# Minibinder variants against 4-hydroxy-4-methyl-2-oxoglutarate aldolase

Target, the aldolase from Pseudomonadota: MSGPVIYRRVNRPDPALIAAAAECAMADLHEALGPVAGRMGLMSPRMRPLLPGKRIAGPAVTAFCAPADNLMMHQALYLAEPGDVLVVTVRGEDCGAQWGDTAAAYAKNKGLAGIVVEGGIRDIDGLRALESPVWSTAISPAHPDKAGAGVVNAPIVCDGVLVRPGDVIVADGDGVLVIPKERLAEVVETAQKRMRNEEEAAKKIAAGAHPFEMMQLDKTIEKLAIPLHDTAWDD

Starting design, an 84-residue minibinder: MREALAFLLDYILVAISVDGDGDERMERLYRRAERYYRAGEYRRSVATLRELADYYAGQRARQGATYQEDDAIENIRLLLKLLS

This is the structural model for those sequences.
Amino acid sequence: MSGPVIYRRVNRPDPALIAAAAECAMADLHEALGPVAGRMGLMSPRMRPLLPGKRIAGPAVTAFCAPADNLMMHQALYLAEPGDVLVVTVRGEDCGAQWGDTAAAYAKNKGLAGIVVEGGIRDIDGLRALESPVWSTAISPAHPDKAGAGVVNAPIVCDGVLVRPGDVIVADGDGVLVIPKERLAEVVETAQKRMRNEEEAAKKIAAGAHPFEMMQLDKTIEKLAIPLHDTAWDD
Amino acid sequence: MREALAFLLDYILVAISVDGDGDERMERLYRRAERYYRAGEYRRSVATLRELADYYAGQRARQGATYQEDDAIENIRLLLKLLS
């Protein structure tokens, strides 16, 4: 049904839209995608940032590596352009390290926006010193082979999420979200509207409004018909 | 419905193809679901994909699934539930 393939080109969305997505909060982008695409575009809690405070957005360039191998990662990185996010997955549980400080140094010089790895990373102290914006599911010092065939710049599933080349990756401390490139403009517009509404709500909270009342959560609790006692439990 | 089903079709194609073990019955079921989708017969497409998902899950249970295969089965079933 499928086999190894390398595509040398990626069709990327408008950089201005990607920059606008980068200014949106992760939660607002997620809500803007809706219940299906939001659920299916959010990587698992296992996908963690190495560095605190990093936030990136960029078009995806993809690699699917053979077990304990990073040849496809190197090929995808070689083909990547400034501002891209490299998205790497590897077959199997004993994966080696797909990313380390040598690749990170090259990626920094190239202007790569960041990297997302369902797999291992290594050289943690070096990656921190380079300020490499990395999200990964594992840390491993193990040396990967560079001999295995796989996929470059074709659709992959990374950490349970479908990633097509050119889809927009947004990543921060909350995790990694994938926005289909054809929906980018709509998602950004909706997320910006949500952010403005949240800014107005924040002003009311700073002035003393209670979020519980603003969200009418008392009515929600009443609907649940939970027994309510105006007492302490041990009275 | 149409966009969520298109997403599921793409997800299945990639997740199963990424595993590298194509199966003629899975391919026939997938192509049938795709034909129903293109014809606008979305309920039939979803029903066909449910049959595909059950077949795939059964195969992987007998063979010992990887975590990625378990994740794919879980995600496909979740999407099918949302489309029902």
């Amino acid at each position: 049904m499928s086999g190894p393939v390398i595509y040398r080109r990626v069709n990327r969305p408008d950089p201005a839209l990607i920059a606008a997505a980068a200014e949106c909060a992760m939660a607002d982008l997620h809500e803007a995608l809706g219940p299906v695409a939001g659920r299916m575009g959010l990587m698992s809690p296992r996908m963690r940032p190495l560095l605190p405070g990093k936030r990136i957005a960029g078009p995806a360039v993809t690699a699917f590596c053979a077990p304990a191998d990073n040849l496809m990662m190197h090929q995808a990185l070689y083909l990547a352009e400034p501002g891209d996010v490299l998205v790497v997955t590897v077959r199997g549980e004993d994966c080696g390290a797909q990313w380390g400080d040598t690749a990170a140094a090259y990626a920094k010089n190239k202007g790569l926006a960041g990297i997302v790895v369902e797999g291992g990373i290594r050289d943690i102290d070096g990656l921190r010193a380079l300020e490499s914006p990395v999200w990964s599911t594992a840390i491993s010092p193990a040396h990967p082979d560079k001999a295995g065939a796989g996929v470059v710049n074709a659709p992959i599933v990374c950490d349970g999420v479908l990633v097509r080349p050119g889809d927009v990756i947004v990543a921060d401390g909350d995790g990694v979200l994938v926005i289909p490139k054809e929906r980018l403009a709509e998602v950004v517009e909706t997320a910006q509207k949500r952010m403005r509404n949240e800014e107005e709500a924040a002003k009311k909270i700073a002035a003393g409004a209670h979020p519980f009342e603003m969200m009418q959560l008392d009515k929600t609790i009443e609907k649940l018909a939970i027994p309510l006692h105006d007492t302490a439990w041990d009275d | 419905m149409r966009e969520a089903l298109a997403f599921l079709l793409d997800y299945i194609l990639v997740a199963i193809s990424v595993d590298g073990d194509g199966d003629e019955r899975m391919e026939r079921l997938y192509r049938r679901a795709e034909r129903y989708y293109r014809a606008g017969e979305y309920r039939r497409s979803v029903a066909t994909l449910r049959e595909l998902a059950d077949y795939y899950a059964g195969q992987r249970a007998r063979q010992g699934a990887t975590y990625q295969e378990d994740d794919a089965i879980e995600n496909i079933r979740l999407l099918l539930k949302l489309l029902s």

The site centred on the target's hydrophobic Met40, Val157 and Leu162, bordered by Arg39, Arg46, Arg91 and Arg164. The binder met it with helices 1 and 4. All structures and outcomes here were computed, and none came from an assay.

Each trial was made from, and compared with, the template, meaning the best design so far. Mutations were carried forward only where stated.

## Tyr11→Phe and Tyr67→Phe

Binder Tyr11 lay against target Met40 and Val157 and hydrogen-bonded to the Gly160 backbone, while Tyr67 touched target Glu93 and bonded to Glu118. In the models, removing both hydroxyls appeared roughly neutral. Phe11 rested on target Val157 and Leu162, and Phe67 had no lasting partner, suggesting that neither hydrogen bond was essential.

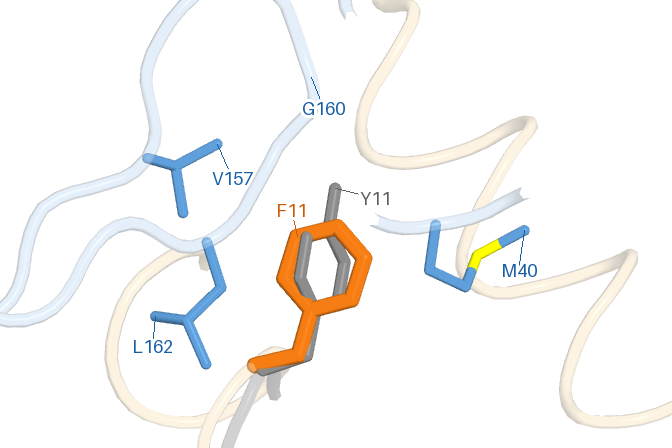
Tyr11→Phe, with the old side chain gray, the new one orange, and target Met40, Val157, Gly160 and Leu162 blue. Here and below, any dashes link polar atoms that lie close in one sampled model; the text follows the consensus of the predictions, so the two can differ.

## Asp19→Gln

Asp19, on helix 1, only grazed target Arg91. Once glutamine was in the sequence, predicted affinity was higher, and this became the template. Gln19 packed against target Phe64, Ile156 and Val157 and hydrogen-bonded to the Val157 backbone. A longer, neutral amide probably suited this nonpolar patch while satisfying an exposed backbone group.

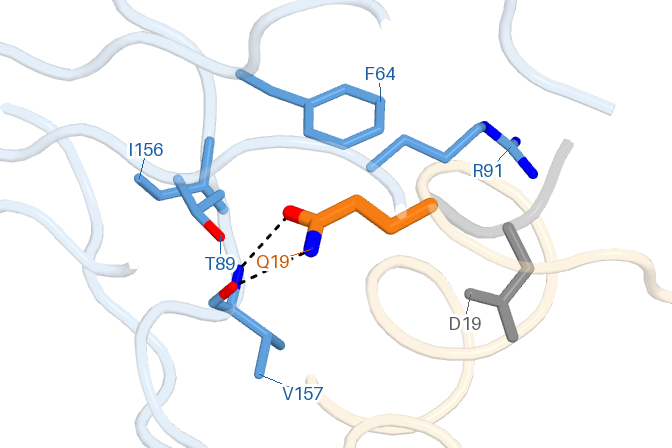
Asp19→Gln beside target Phe64, Arg91, Ile156 and Val157.

## Asp21→Asn and Asp71→Thr

Loop residue Asp21 formed a salt bridge with target Arg91, and Asp71 on helix 4 formed another with target Arg46. What the pair did to modelled binding was strengthen it, and both were kept. The bridges disappeared, while binder Gln68 gained packing against target Glu118. Those charges may have cost more to desolvate than they repaid, though neither mutation was tested alone.

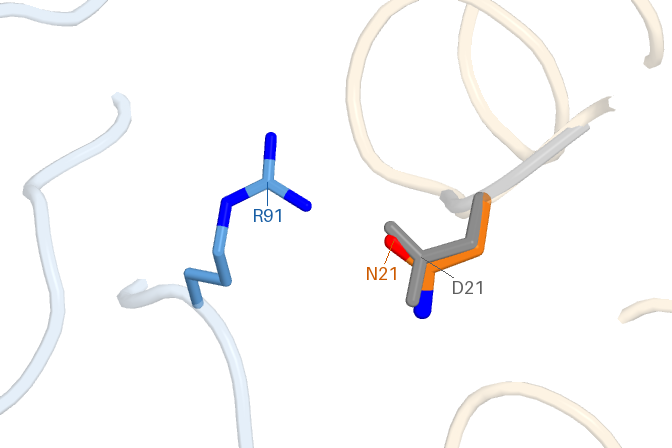
Asp21→Asn near target Arg91.

## Glu27→Tyr

Glu27, on helix 2, had no persistent target contact. With tyrosine in place, predicted binding fell. Tyr27 merely brushed target Ser2, and binder Gln68 lost a hydrogen bond to target Glu118. The local contacts offered no clear explanation.

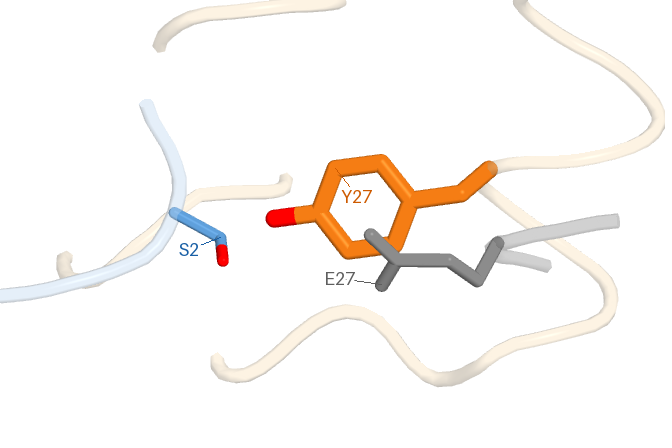
Glu27→Tyr near target Ser2.

## Tyr11→Val

Tyr11, on helix 1, now touched target Met40, Val157, Gly160 and Leu162. Valine appeared to compromise computed binding severely. It reached only Met40 and Leu162 and lost the backbone hydrogen bond, probably being too short to span the patch.

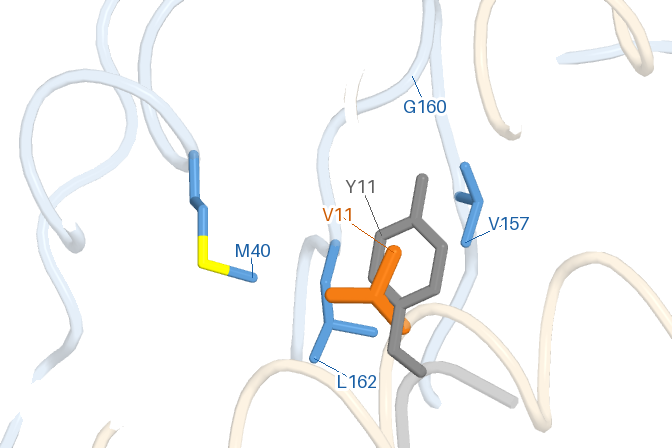
Tyr11→Val among target Met40, Val157, Gly160 and Leu162.

## Leu78→Tyr

Leu78, on helix 4, leaned on target Arg39. Once tyrosine replaced it, predicted affinity was much higher, and the mutation joined the template. Tyr78 covered both Arg39 and Met40 of the target, so its broad ring likely buried more of that helix.

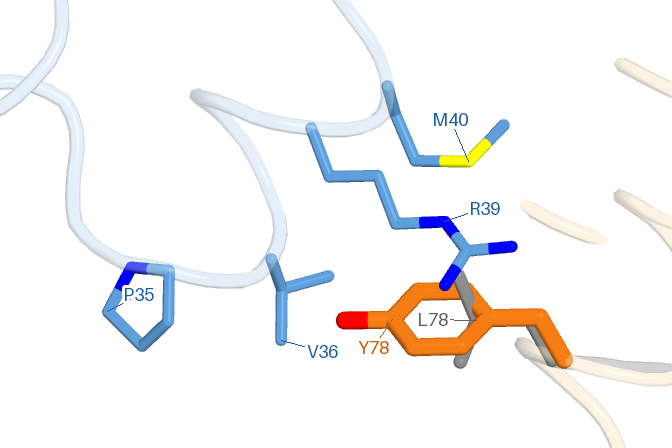
Leu78→Tyr beside target Val36, Arg39 and Met40.

## Phe7→Val and Val14→Trp

On helix 1, Phe7 contacted target Met40 and Leu162, and Val14 sat among target Pro155, Ile156, Val157 and Leu162. The pair's effect on predicted binding was to weaken it greatly. Val7 lost steady contact, and Trp14 retained only Pro155 and Leu162. A gap at position 7, crowding at 14, or both could have been responsible.

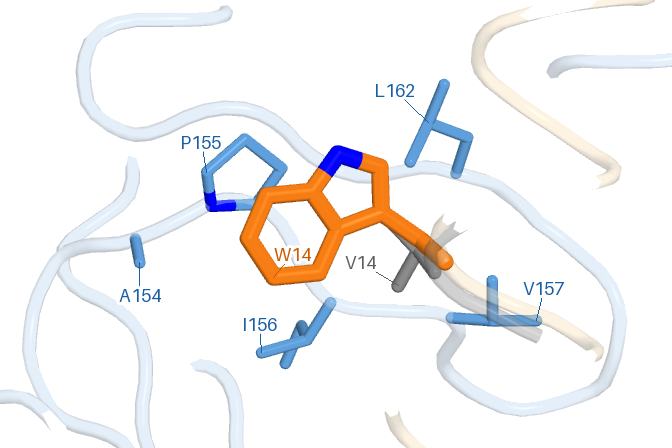
Val14→Trp among target Pro155, Ile156, Val157 and Leu162.

## Tyr78→Val

Tyr78 lay across target Arg39 and Met40. With valine in its place, modelled binding fell sharply. Val78 touched only Arg39, as leucine had, supporting the inference that reaching Met40 mattered.

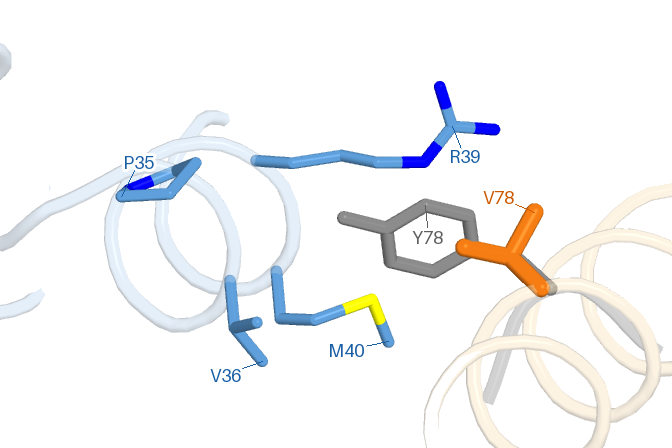
Tyr78→Val beside target Val36, Arg39 and Met40.

## Gly20→Tyr and Tyr67→Arg

Loop residue Gly20 skimmed target Arg91, and Tyr67 on helix 4 rested on target Arg46. Together the mutations appeared about neutral in the predictions. Tyr20 packed against Arg91, while Arg67 formed a salt bridge with target Glu93 but stayed close to Arg46. Attraction and repulsion may have cancelled.

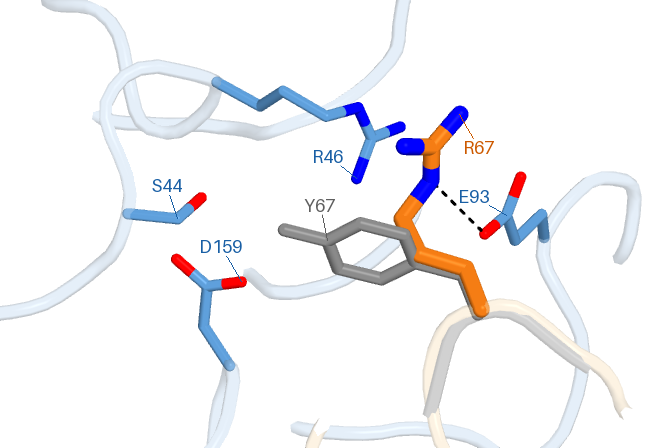
Tyr67→Arg near target Arg46 and Glu93.

## Tyr11→Met

Tyr11 covered target Met40, Val157 and Gly160 in this template. Once methionine was in the sequence, computed affinity was far lower. Met11 held on to Gly160 alone. Given the phenylalanine and valine results, this position seemed to need an aromatic ring rather than just a hydrophobic group.

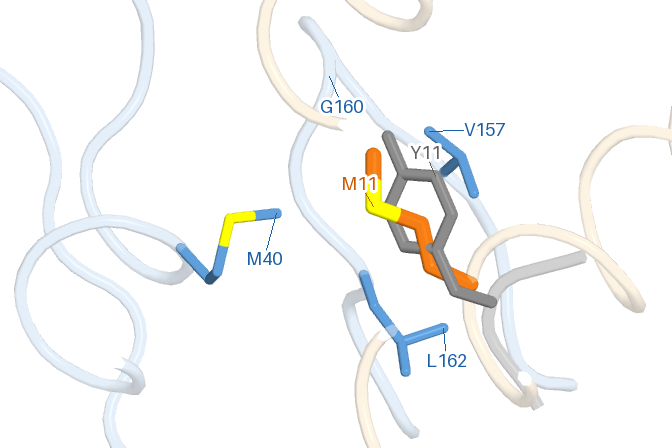
Tyr11→Met among target Met40, Val157, Gly160 and Leu162.

## Leu13→Phe and Leu82→Phe

Leu13 on helix 1 touched target Met1, and Leu82 on helix 4 touched target Val36. Enlarging both left predicted binding much as it was. Each ring kept its partner, and Phe13 added target Ser2. These peripheral positions probably had room for bulk but little to gain from it.

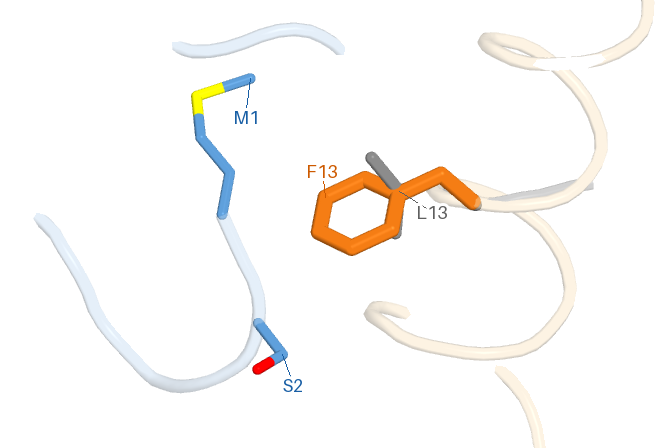
Leu13→Phe beside target Met1 and Ser2.

## Ser17→Phe and Thr71→Arg

Ser17 on helix 1 made glancing contact with target Ser2, as Thr71 did with target Gly160. With both mutations in place, predicted binding rose, and they entered the template. Phe17 settled against target Met1, whereas Arg71 found no consistent partner. Added hydrophobic burial was a plausible cause, but the two contributions were not separated.

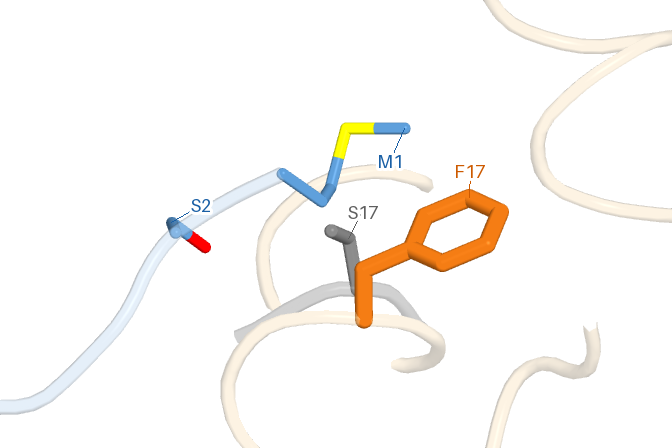
Ser17→Phe beside target Met1 and Ser2.

## Ala15→Ile and Gln19→Ile

Ala15 on helix 1 grazed target Val157, and Gln19 packed against target Phe64, Ile156 and Val157, bonding to the last one's backbone. The two isoleucines appeared to compromise modelled binding heavily. Ile15 gained nothing, and Ile19 lost Ile156 and that hydrogen bond, while binder Leu13, Glu27 and Tyr30 came off target Met1. The missing amide may have been to blame, or bulk at 15 may have shifted the helix.

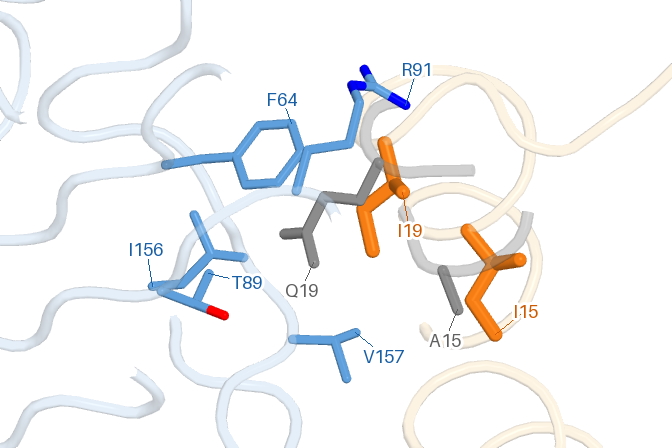
Gln19→Ile and Ala15→Ile near target Phe64, Arg91, Ile156 and Val157.

## Glu27→Lys and Glu74→Asp

Glu27 by now touched target Met1, and Glu74 on helix 4 formed a salt bridge with target Arg39. Once both were replaced, expected affinity was essentially unchanged. Lys27 still met Met1, while the shorter Asp74 hardly reached Arg39, suggesting that the bridge contributed little.

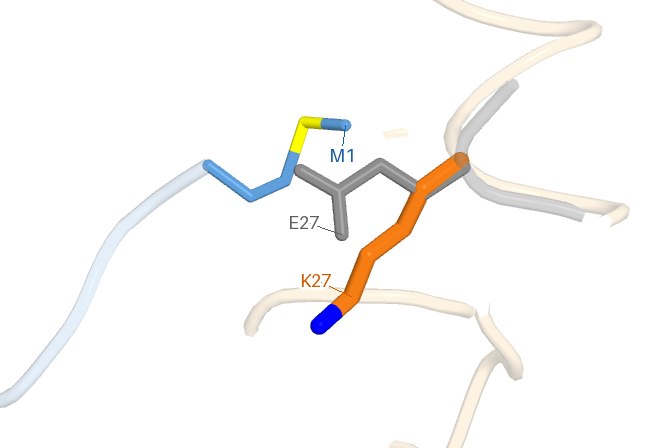
Glu27→Lys beside target Met1.

## Arg31→Met

Arg31, on helix 2, lay against target Met1. Methionine left computed binding about where it was. The contact persisted, so it probably depended on the side chain's carbon atoms more than its charge.

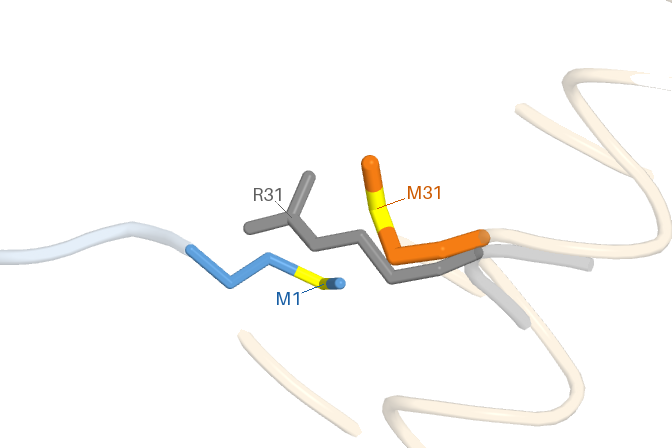
Arg31→Met beside target Met1.

## Arg31→Ile and Tyr67→Glu

Arg31 touched target Met1, while Tyr67 rested on target Arg46 and bonded through its backbone to target Glu93. With both mutations in place, predicted binding stayed level. Ile31 preserved the packing, and Glu67 paired with Arg46 but sat near the like-charged Glu93. As with arginine, opposite charges around position 67 may have offset any gain.

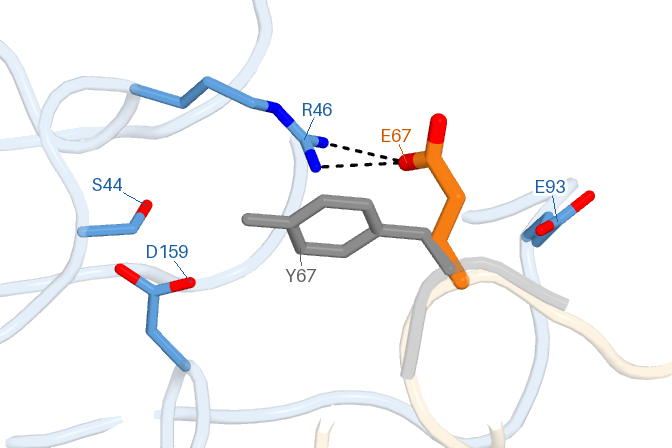
Tyr67→Glu near target Arg46 and Glu93.

## Ala4→Leu and Tyr78→Phe

Ala4, early in helix 1, had no regular partner, and Tyr78 covered target Arg39 and Met40. In the models, this pair appeared close to neutral. Leu4 just reached target Val36, and Phe78 kept both contacts, suggesting that the ring mattered more than the hydroxyl.

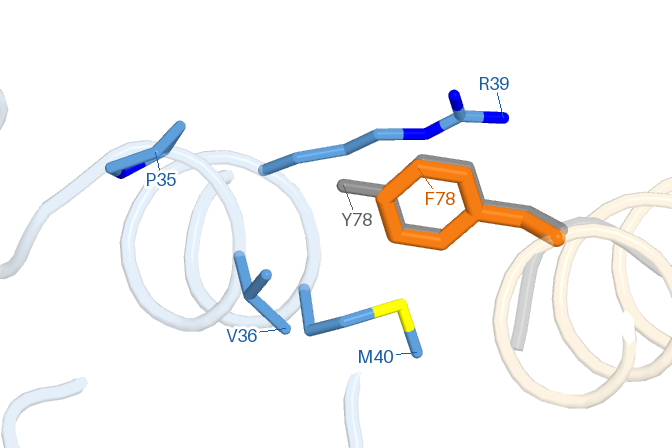
Tyr78→Phe beside target Val36, Arg39 and Met40.

## Asp10→Trp and Asn75→Phe

Asp10 on helix 1 formed a salt bridge with target Arg164, while Asn75 on helix 4 touched target Met40 and bonded to the Gly160 backbone. Once both aromatics were in the sequence, predicted affinity was far lower. Trp10 only brushed target Pro155, and Phe75 packed against target Met40, Gly160 and Val161. The new packing apparently could not replace the lost polar interactions, though either mutation might have dominated.

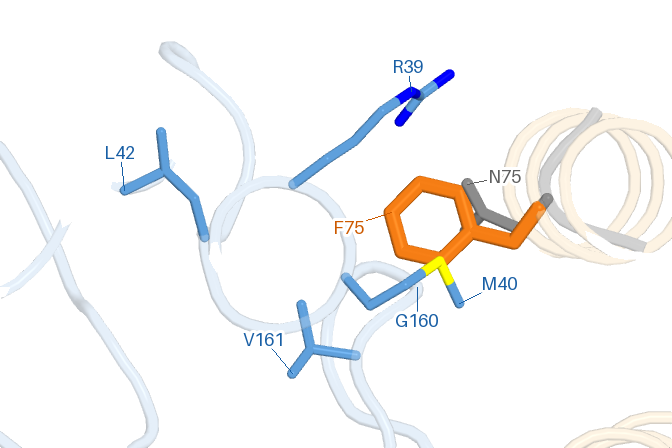
Asn75→Phe among target Met40, Gly160 and Val161.

## The final design

Best design overall: MREALAFLLDYILVAIFVQGNGDERMERLYRRAERYYRAGEYRRSVATLRELADYYAGQRARQGATYQEDRAIENIRYLLKLLS

Relative to the start, it carried Ser17→Phe, Asp19→Gln, Asp21→Asn, Asp71→Arg (by way of threonine) and Leu78→Tyr. Its predicted binding was far stronger, and its interface was modelled with confidence.

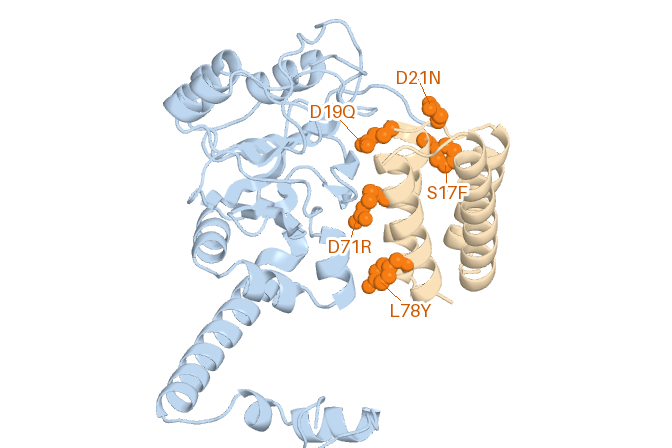
The final complex, with the target pale blue, the binder pale orange, and side chains that differ from the start as orange spheres.

## What the target wanted

The predictions favored aromatic rings at binder positions 11 and 78, covering the surface around target Met40, and glutamine at 19 to reach the target's Val157 backbone. They also favored retaining binder Phe7 and compact Val14 for packing, and Asp10 and Asn75 for polar contacts, although these were tested only in pairs. Paired evidence likewise supported phenylalanine at 17 with arginine at 71, and giving up the aspartates at 21 and 71.

Binder positions 13, 31, 67, 74 and 82 tolerated the replacements tried, and salt bridges were a poor guide to predicted affinity. The changes to avoid were valine or methionine at 11, valine at 78, tyrosine at 27, isoleucines at 15 and 19 together, and the combinations that placed large aromatics at 10, 14 or 75.